# Reading a nanobody interface, mutation by mutation

The target is high-potential iron-sulfur protein from Chitinibacteraceae.

Target sequence: MPTRRTFLLQTLPAASLAMVLARVVRAEDPLLAESDPDAIKLSYVADASKVDKARHPSYAAGQRCDTCELYNPPANSATGACSLIKGKQVAGAGWCDQYVP

Starting nanobody, numbered sequentially along the chain: EVQLVESGGGLVQPGGSLRLSCAASGFTFSTYVMSWVRQAPGKGLEWVADIYLKGNLTYYVDSVKGRFTISRDNAKKSLYLQMNSLRAEDTAVYYCARENQDYDSDEYFDHRGQGTLVTVSS

The predicted pose of the binder on its target:
Amino acid sequence: MPTRRTFLLQTLPAASLAMVLARVVRAEDPLLAESDPDAIKLSYVADASKVDKARHPSYAAGQRCDTCELYNPPANSATGACSLIKGKQVAGAGWCDQYVP
Amino acid sequence: EVQLVESGGGLVQPGGSLRLSCAASGFTFSTYVMSWVRQAPGKGLEWVADIYLKGNLTYYVDSVKGRFTISRDNAKKSLYLQMNSLRAEDTAVYYCARENQDYDSDEYFDHRGQGTLVTVSS
Repeated sequence: MPTRRTFLLQTLPAASLAMVLARVVRAEDPLLAESDPDAIKLSYVADASKVDKARHPSYAAGQRCDTCELYNPPANSATGACSLIKGKQVAGAGWCDQYVP
Repeated sequence: EVQLVESGGGLVQPGGSLRLSCAASGFTFSTYVMSWVRQAPGKGLEWVADIYLKGNLTYYVDSVKGRFTISRDNAKKSLYLQMNSLRAEDTAVYYCARENQDYDSDEYFDHRGQGTLVTVSS
């Protein structure tokens, strides 16, 4: 019987092995554009000072990607990884509506 | 060790309701996108719903929109699926799944529970 290639039919442990092969952000990865569907989904802006507070009343000054728990920059970089975004960097000065202090 | 434990499945009549629960442990629940996926007898896995970190962003497969509601309680490390207006085609094992947030991984989920069976039958 061929094993079905559905991602969860038999092996979450195999997904765990894939995690061992993963690596963190690379400096050459592209910067997430605000027009990107992933950015729109999260209401991401590259500059937190441009957040529309009327649409996002929970926004407060000081909330930025570079103060977010999910942010992981390369050393001495204005951009870095976000756990919610694969294969692209986010601006450290940016913001999204899933901010975690 | 990451653990996800589903409960709340059972036998229900068409048009009925069930509420599924998922207890999470072994990770920082509030920083993960969580999902429900299901597997009907003899079929592959079907994504059902996603919920983002704050619980304010939710997405559903078209076949369940308006009938199912995904929710989370981060203080209790719990994920829920309220299923209303159930149909025979909703019969499946339902799994709580954690989205894979590793930067380079191409897999959608990295953990799921053992599942809870929902049977919709007269």

All structures and binding effects described here come from computation, not experiment.

## Contacts across the CDR loops

Problem: With the starting nanobody as the template, what do Tyr103Arg and Glu107Tyr do in CDR3?

Solution: The predicted effect is negative. Tyr103 lies against target Val25, Asp29, Ala81, Gly87 and Lys88, whereas Arg103 only salt-bridges Asp29 and touches Ala81. Charge pairing seems a poor substitute for the broad ring, although Glu107Tyr, without steady contacts, may also contribute.

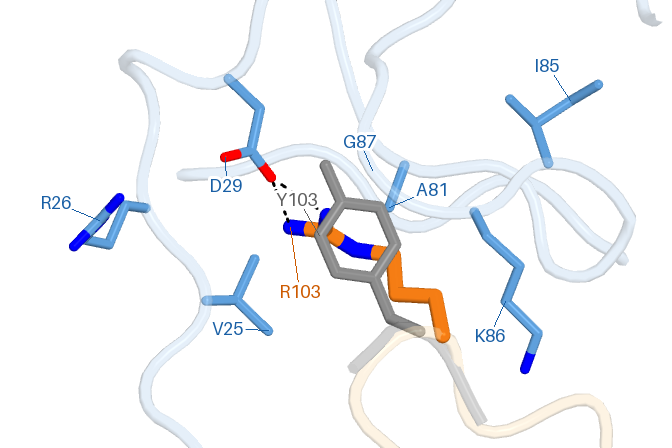
Tyr103Arg near target Val25, Asp29 and Ala81, with the old side chain gray, the new orange and target residues blue. In every panel, a dashed line is a polar contact in that particular model; the description keeps to bonds found in a majority of the models.

Problem: How does Thr31Ile fare in CDR1?

Solution: The predicted effect is neutral, so the template stays. Ile31 keeps threonine's contact with target Leu70 and also reaches Val100 in a shifted pose, without evident benefit.

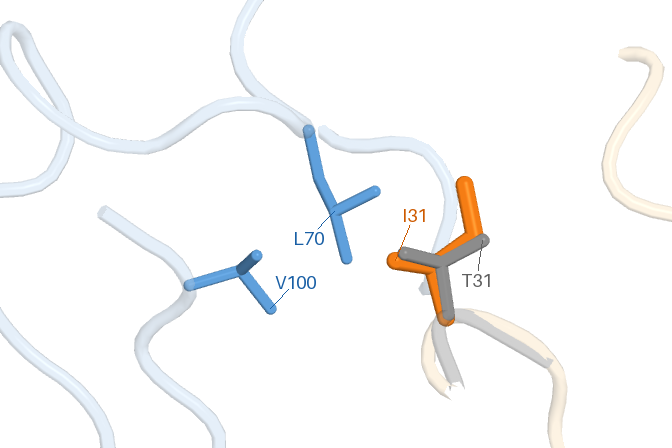
Thr31Ile beside target Leu70 and Val100, with the old binder laid onto the new pose.

Problem: What follows from Leu53Phe in CDR2?

Solution: The calculation strongly disfavors it. Leu53 fits against target Leu84 and Gln98, hydrogen-bonding the latter through its backbone. The mutant cannot be placed reliably, perhaps because the rigid ring is too bulky here.

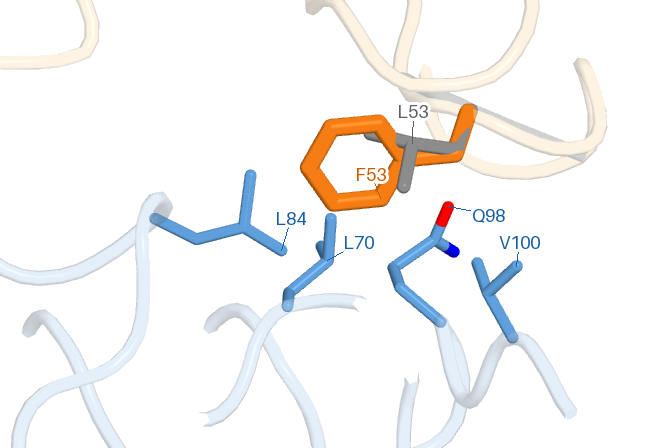
Leu53Phe laid onto the earlier pose, near target Leu84 and Gln98.

Problem: What about Tyr59Glu in CDR2 with Arg98Ile in CDR3?

Solution: The prediction hardly moves, and neither is kept. Glu59 replaces ring packing against target Lys41 with a salt bridge, while binder position 98 remains without steady contacts. Binder Tyr52 loses its own packing against Lys41, possibly offsetting the new bridge.

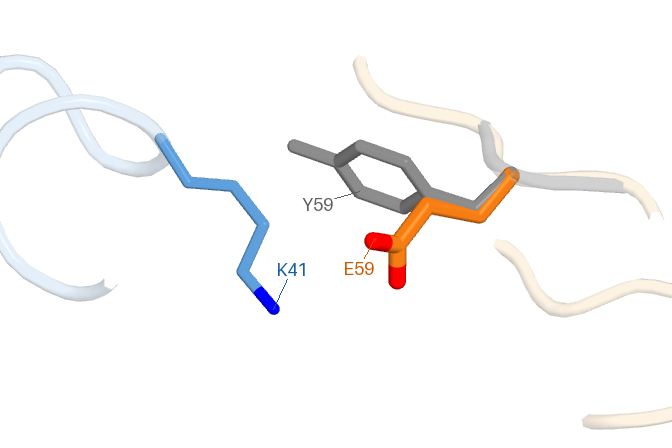
Tyr59Glu beside target Lys41, with the old binder laid onto the new pose.

Problem: Does Glu99Asn in CDR3 matter?

Solution: It is favored by the calculation and joins the template. Neither residue steadily touches the target, so direct contacts offer no explanation. The pose shifts, suggesting an indirect effect of removing the charge.

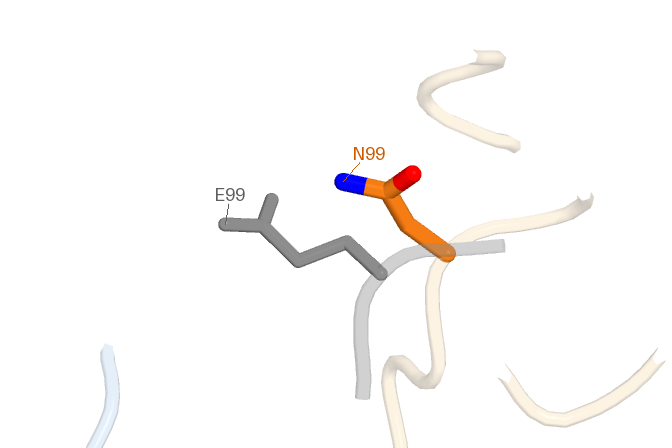
Glu99Asn, with no target residue close enough to draw.

## CDR2 and the middle of CDR3

Problem: How do Lys54His in CDR2 and Tyr103Phe in CDR3 perform together?

Solution: The predicted effect is positive, and both carry forward. His54 stays against target Gln98 but hydrogen-bonds the backbone of Tyr99 instead of Asp97. Phe103 gives up tyrosine's hydrogen bonds to target Asp29 and Lys88, adding packing against Arg23 and Val25 and a backbone bond to Gly87. Binder Asp104 gains a salt bridge to Arg23. Either mutation could be responsible.

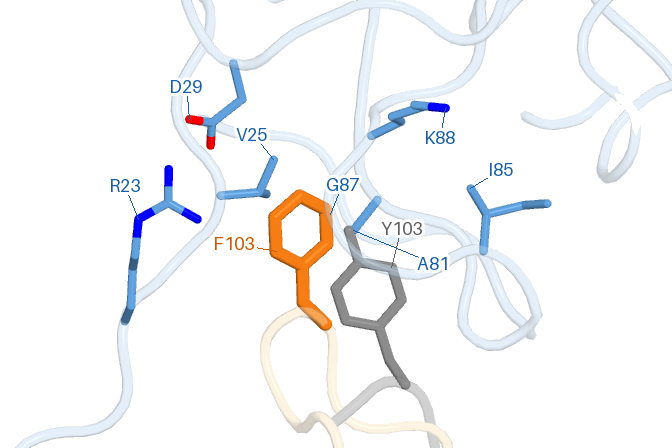
Tyr103Phe among target Arg23, Val25, Asp29 and Gly87.

Problem: What does Tyr52Asn do in CDR2?

Solution: Its predicted effect is strongly negative. Tyr52 hydrogen-bonds target Lys41 and rests against Lys41, Leu42 and Gln98. No dependable pose emerges with asparagine, which is probably too short to span that surface.

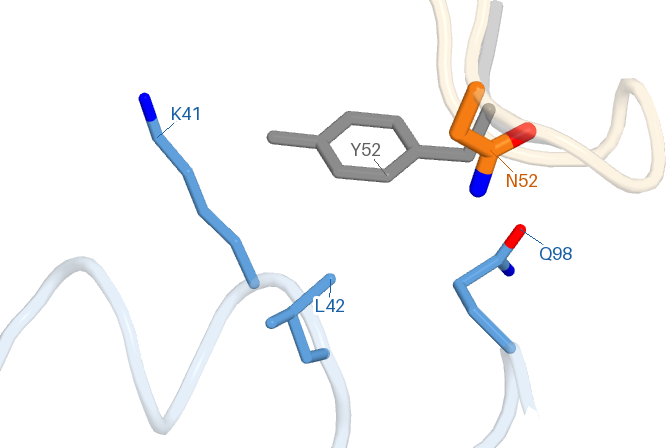
Tyr52Asn near target Lys41, Leu42 and Gln98.

Problem: How does CDR3 respond to Phe103Ile, Glu107Leu and His111Ile?

Solution: This design is heavily disfavored by the calculation. Ile103 only grazes the target where phenylalanine packs broadly, and binder Asp104 loses its salt bridge. Leu107 meets target Gln10 and Ile111 brushes target Phe7. Hydrophobicity alone seems insufficient at 103, though that mutation is not isolated.

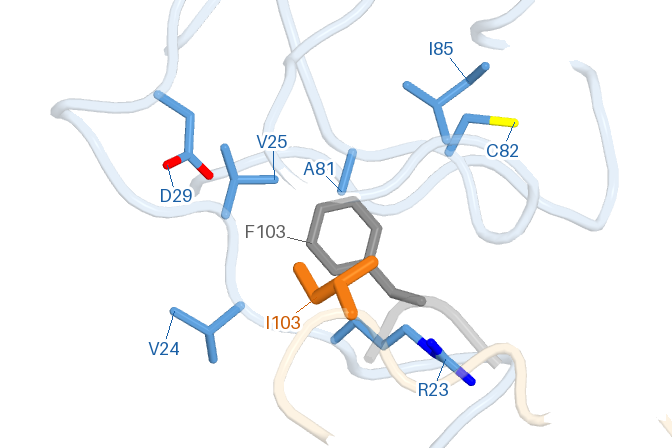
Phe103Ile near target Arg23, Val24, Ala81 and Cys82.

## The CDR3 flanks

Problem: What comes of Asp102Glu, Asp106Trp and Phe109Val?

Solution: The calculation is indifferent, and the template stands. Position 102 keeps its hydrogen bond to target Lys86, which uses the binder's backbone. Position 106 has no steady partner before or after, and Val109 loses phenylalanine's contact with target Phe7, which appears dispensable.

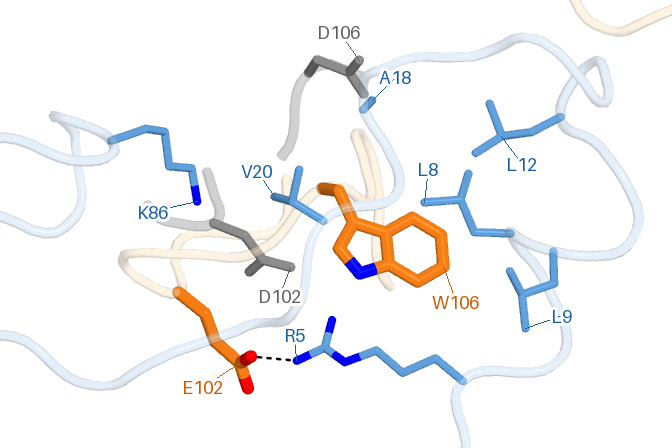
Asp102Glu and Asp106Trp, with target residues including Leu8 and Lys86.

Problem: And Asp50Asn in CDR2 with Glu107Asn and Tyr108Val?

Solution: The calculation disfavors the combination. Tyr108's packing against target Pro2 disappears, as do Glu107's faint contacts with target Leu8 and Lys86. Position 50 stays unengaged, while binder Asp104 stops packing against target Arg23. These losses may add up.

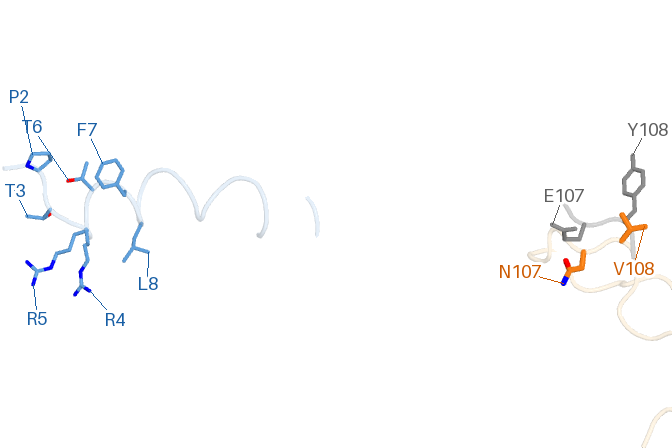
Glu107Asn and Tyr108Val near target Pro2 through Leu8.

## Around target Lys41, Lys86 and Gln98

Problem: What happens with Tyr52Phe and Glu107Ile?

Solution: Together they have a negative predicted effect. Phe52 retains target Leu42 and Gln98 but, lacking the hydroxyl, neither bonds nor packs with Lys41. Ile107 loses glutamate's light contacts, so the cost may be shared.

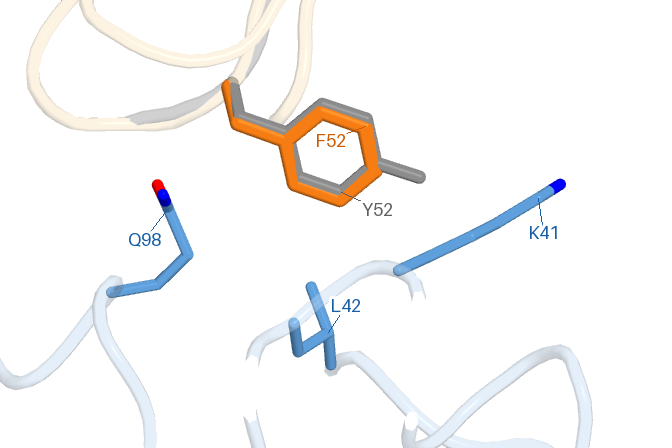
Tyr52Phe beside target Lys41, Leu42 and Gln98.

Problem: How does His54Lys fare alongside Gln101Gly in CDR3?

Solution: The pair is strongly disfavored by the calculation. Lys54 hydrogen-bonds target Ser58, Asp97 and Gln98 instead of Tyr99. Gly101 loses glutamine's packing against target Ser83, and binder Asp102 and Phe103 lose backbone bonds to target Lys86 and Gly87. Glycine's flexibility may unsettle the loop.

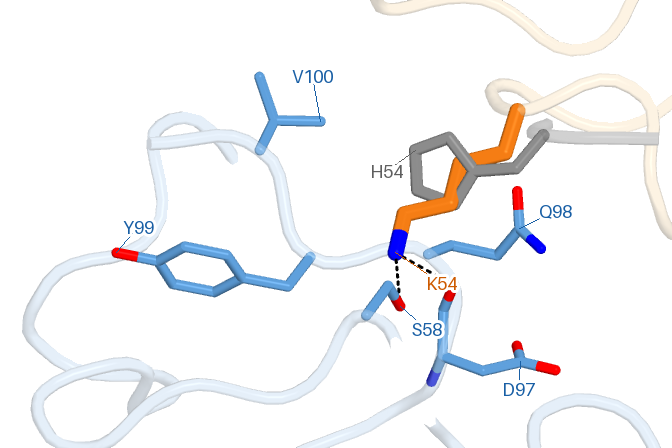
His54Lys near target Ser58, Asp97, Gln98 and Tyr99.

Problem: What results from Thr31Ile and Tyr32Asn in CDR1, plus Tyr59Asn?

Solution: The calculation favors this design, which becomes the template. Ile31 keeps target Leu70, position 32 remains unengaged, and Asn59 gives up target Lys41. Elsewhere, binder Leu53 gains packing against target Gln98, binder Gln101 hydrogen-bonds target Ser83, and a backbone bond to target Lys86 passes from binder Asp102 to Glu107. The benefit may be indirect, and no single mutation can claim it.

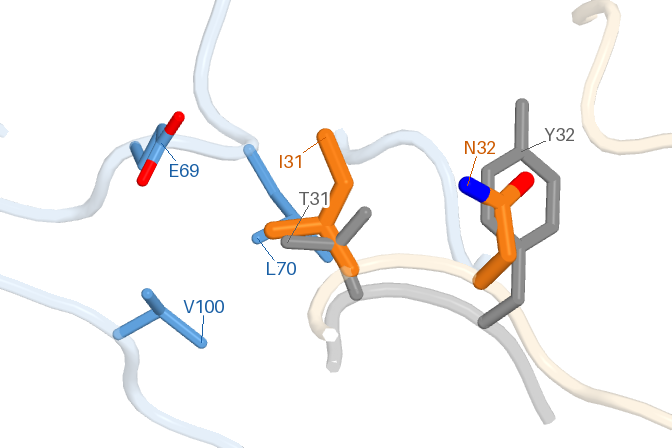
Thr31Ile and Tyr32Asn near target Glu69, Leu70 and Val100.

Problem: What do Tyr52Arg and Leu57Ile in CDR2 do with Glu107Leu?

Solution: The predicted effect is sharply negative. In the template, Tyr52 and Leu57 both touch target Lys41, and Glu107's backbone bonds target Lys86. The mutant yields no trustworthy pose. Repulsion between Arg52 and Lys41 is one possible cause.

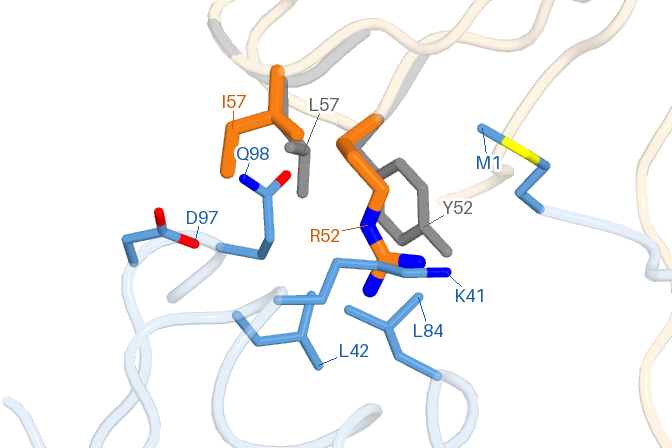
Tyr52Arg and Leu57Ile laid onto the earlier pose, near target Lys41, Leu42 and Gln98.

## The CDR3 base and the aromatic contacts

Problem: What is the effect of Ala97Gly, at the base of CDR3?

Solution: It is heavily disfavored by the calculation. Neither residue steadily contacts the target, yet the pose shifts: binder Leu53 and Phe103 lose packing against target Gln98 and Arg23, and binder Gln101 loses its bond to target Ser83. Alanine's methyl group may help brace the loop.

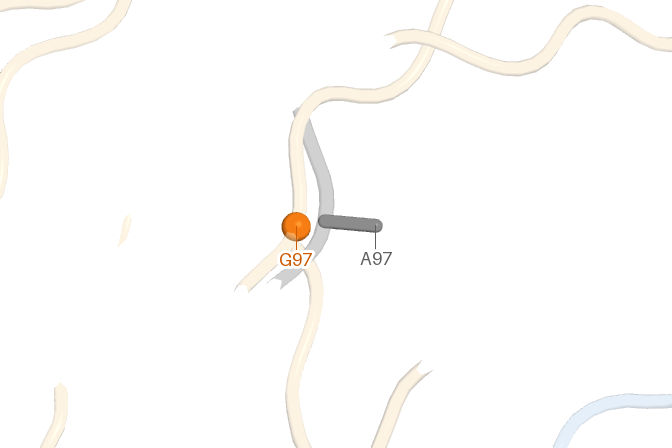
Ala97Gly, with the old binder laid onto the new pose and no target residue near enough to draw.

Problem: How do Tyr52Phe, His54Lys and Phe103Tyr combine?

Solution: Their predicted effect is strongly negative. Phe52 loses target Lys41, and Lys54 loses the bond to target Tyr99. Tyr103 regains hydrogen bonds to target Asp29 and Lys88 but surrenders packing against Arg23 and Val25. Binder Asp104's salt bridge and Glu107's backbone bond also vanish. The restored bonds apparently cannot compensate.

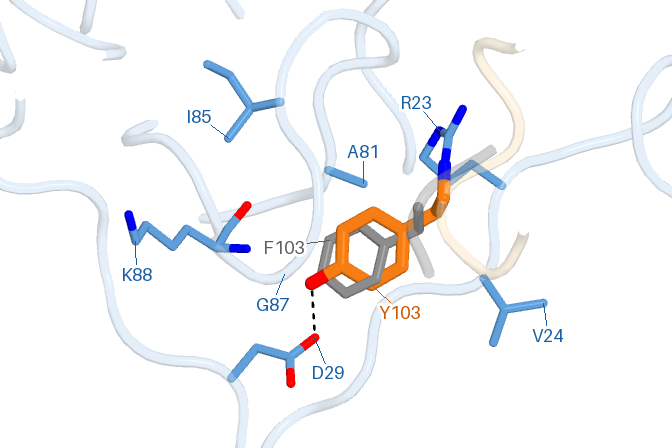
Phe103Tyr near target Arg23, Asp29, Gly87 and Lys88.

## The whole interface

The best design carries Thr31Ile, Tyr32Asn, Lys54His, Tyr59Asn, Glu99Asn and Tyr103Phe. The calculation strongly favors it over the start and models its interface confidently.

Final sequence: EVQLVESGGGLVQPGGSLRLSCAASGFTFSINVMSWVRQAPGKGLEWVADIYLHGNLTNYVDSVKGRFTISRDNAKKSLYLQMNSLRAEDTAVYYCARNNQDFDSDEYFDHRGQGTLVTVSS

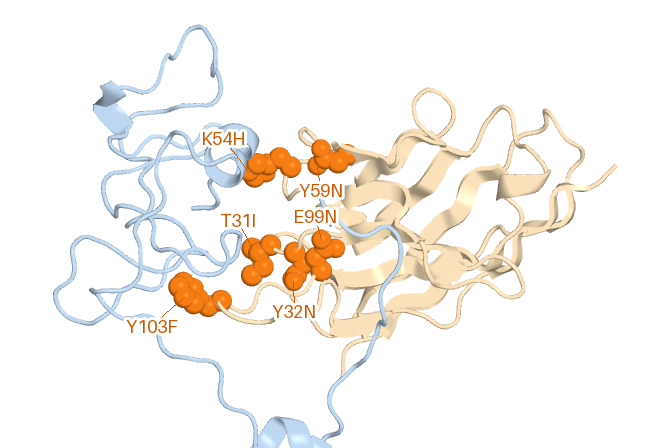
The final complex, with the target pale blue, the binder pale orange and side chains that differ from the start as orange spheres.

In CDR2, the predictions favor tyrosine at 52, spanning target Lys41, Leu42 and Gln98, and leucine at 53, against target Leu70, Leu84 and Gln98. They also favor the pairing of His54, bonded to target Tyr99, with Phe103, whose flat ring lies among target Arg23, Val25, Ala81 and Gly87. The preferred CDR3 offers polar Gln101 to target Ser83, acidic Asp104 to target Arg23 and backbone hydrogen bonds to target Lys86, with binder Ala97 and Asn99 apparently helping indirectly.

The predictions argue against asparagine at 52, phenylalanine at 53 and glycine at 97. Less certainly, because those mutations come in combinations, they discourage phenylalanine or arginine at 52, glycine at 101 and nonaromatic side chains at 103.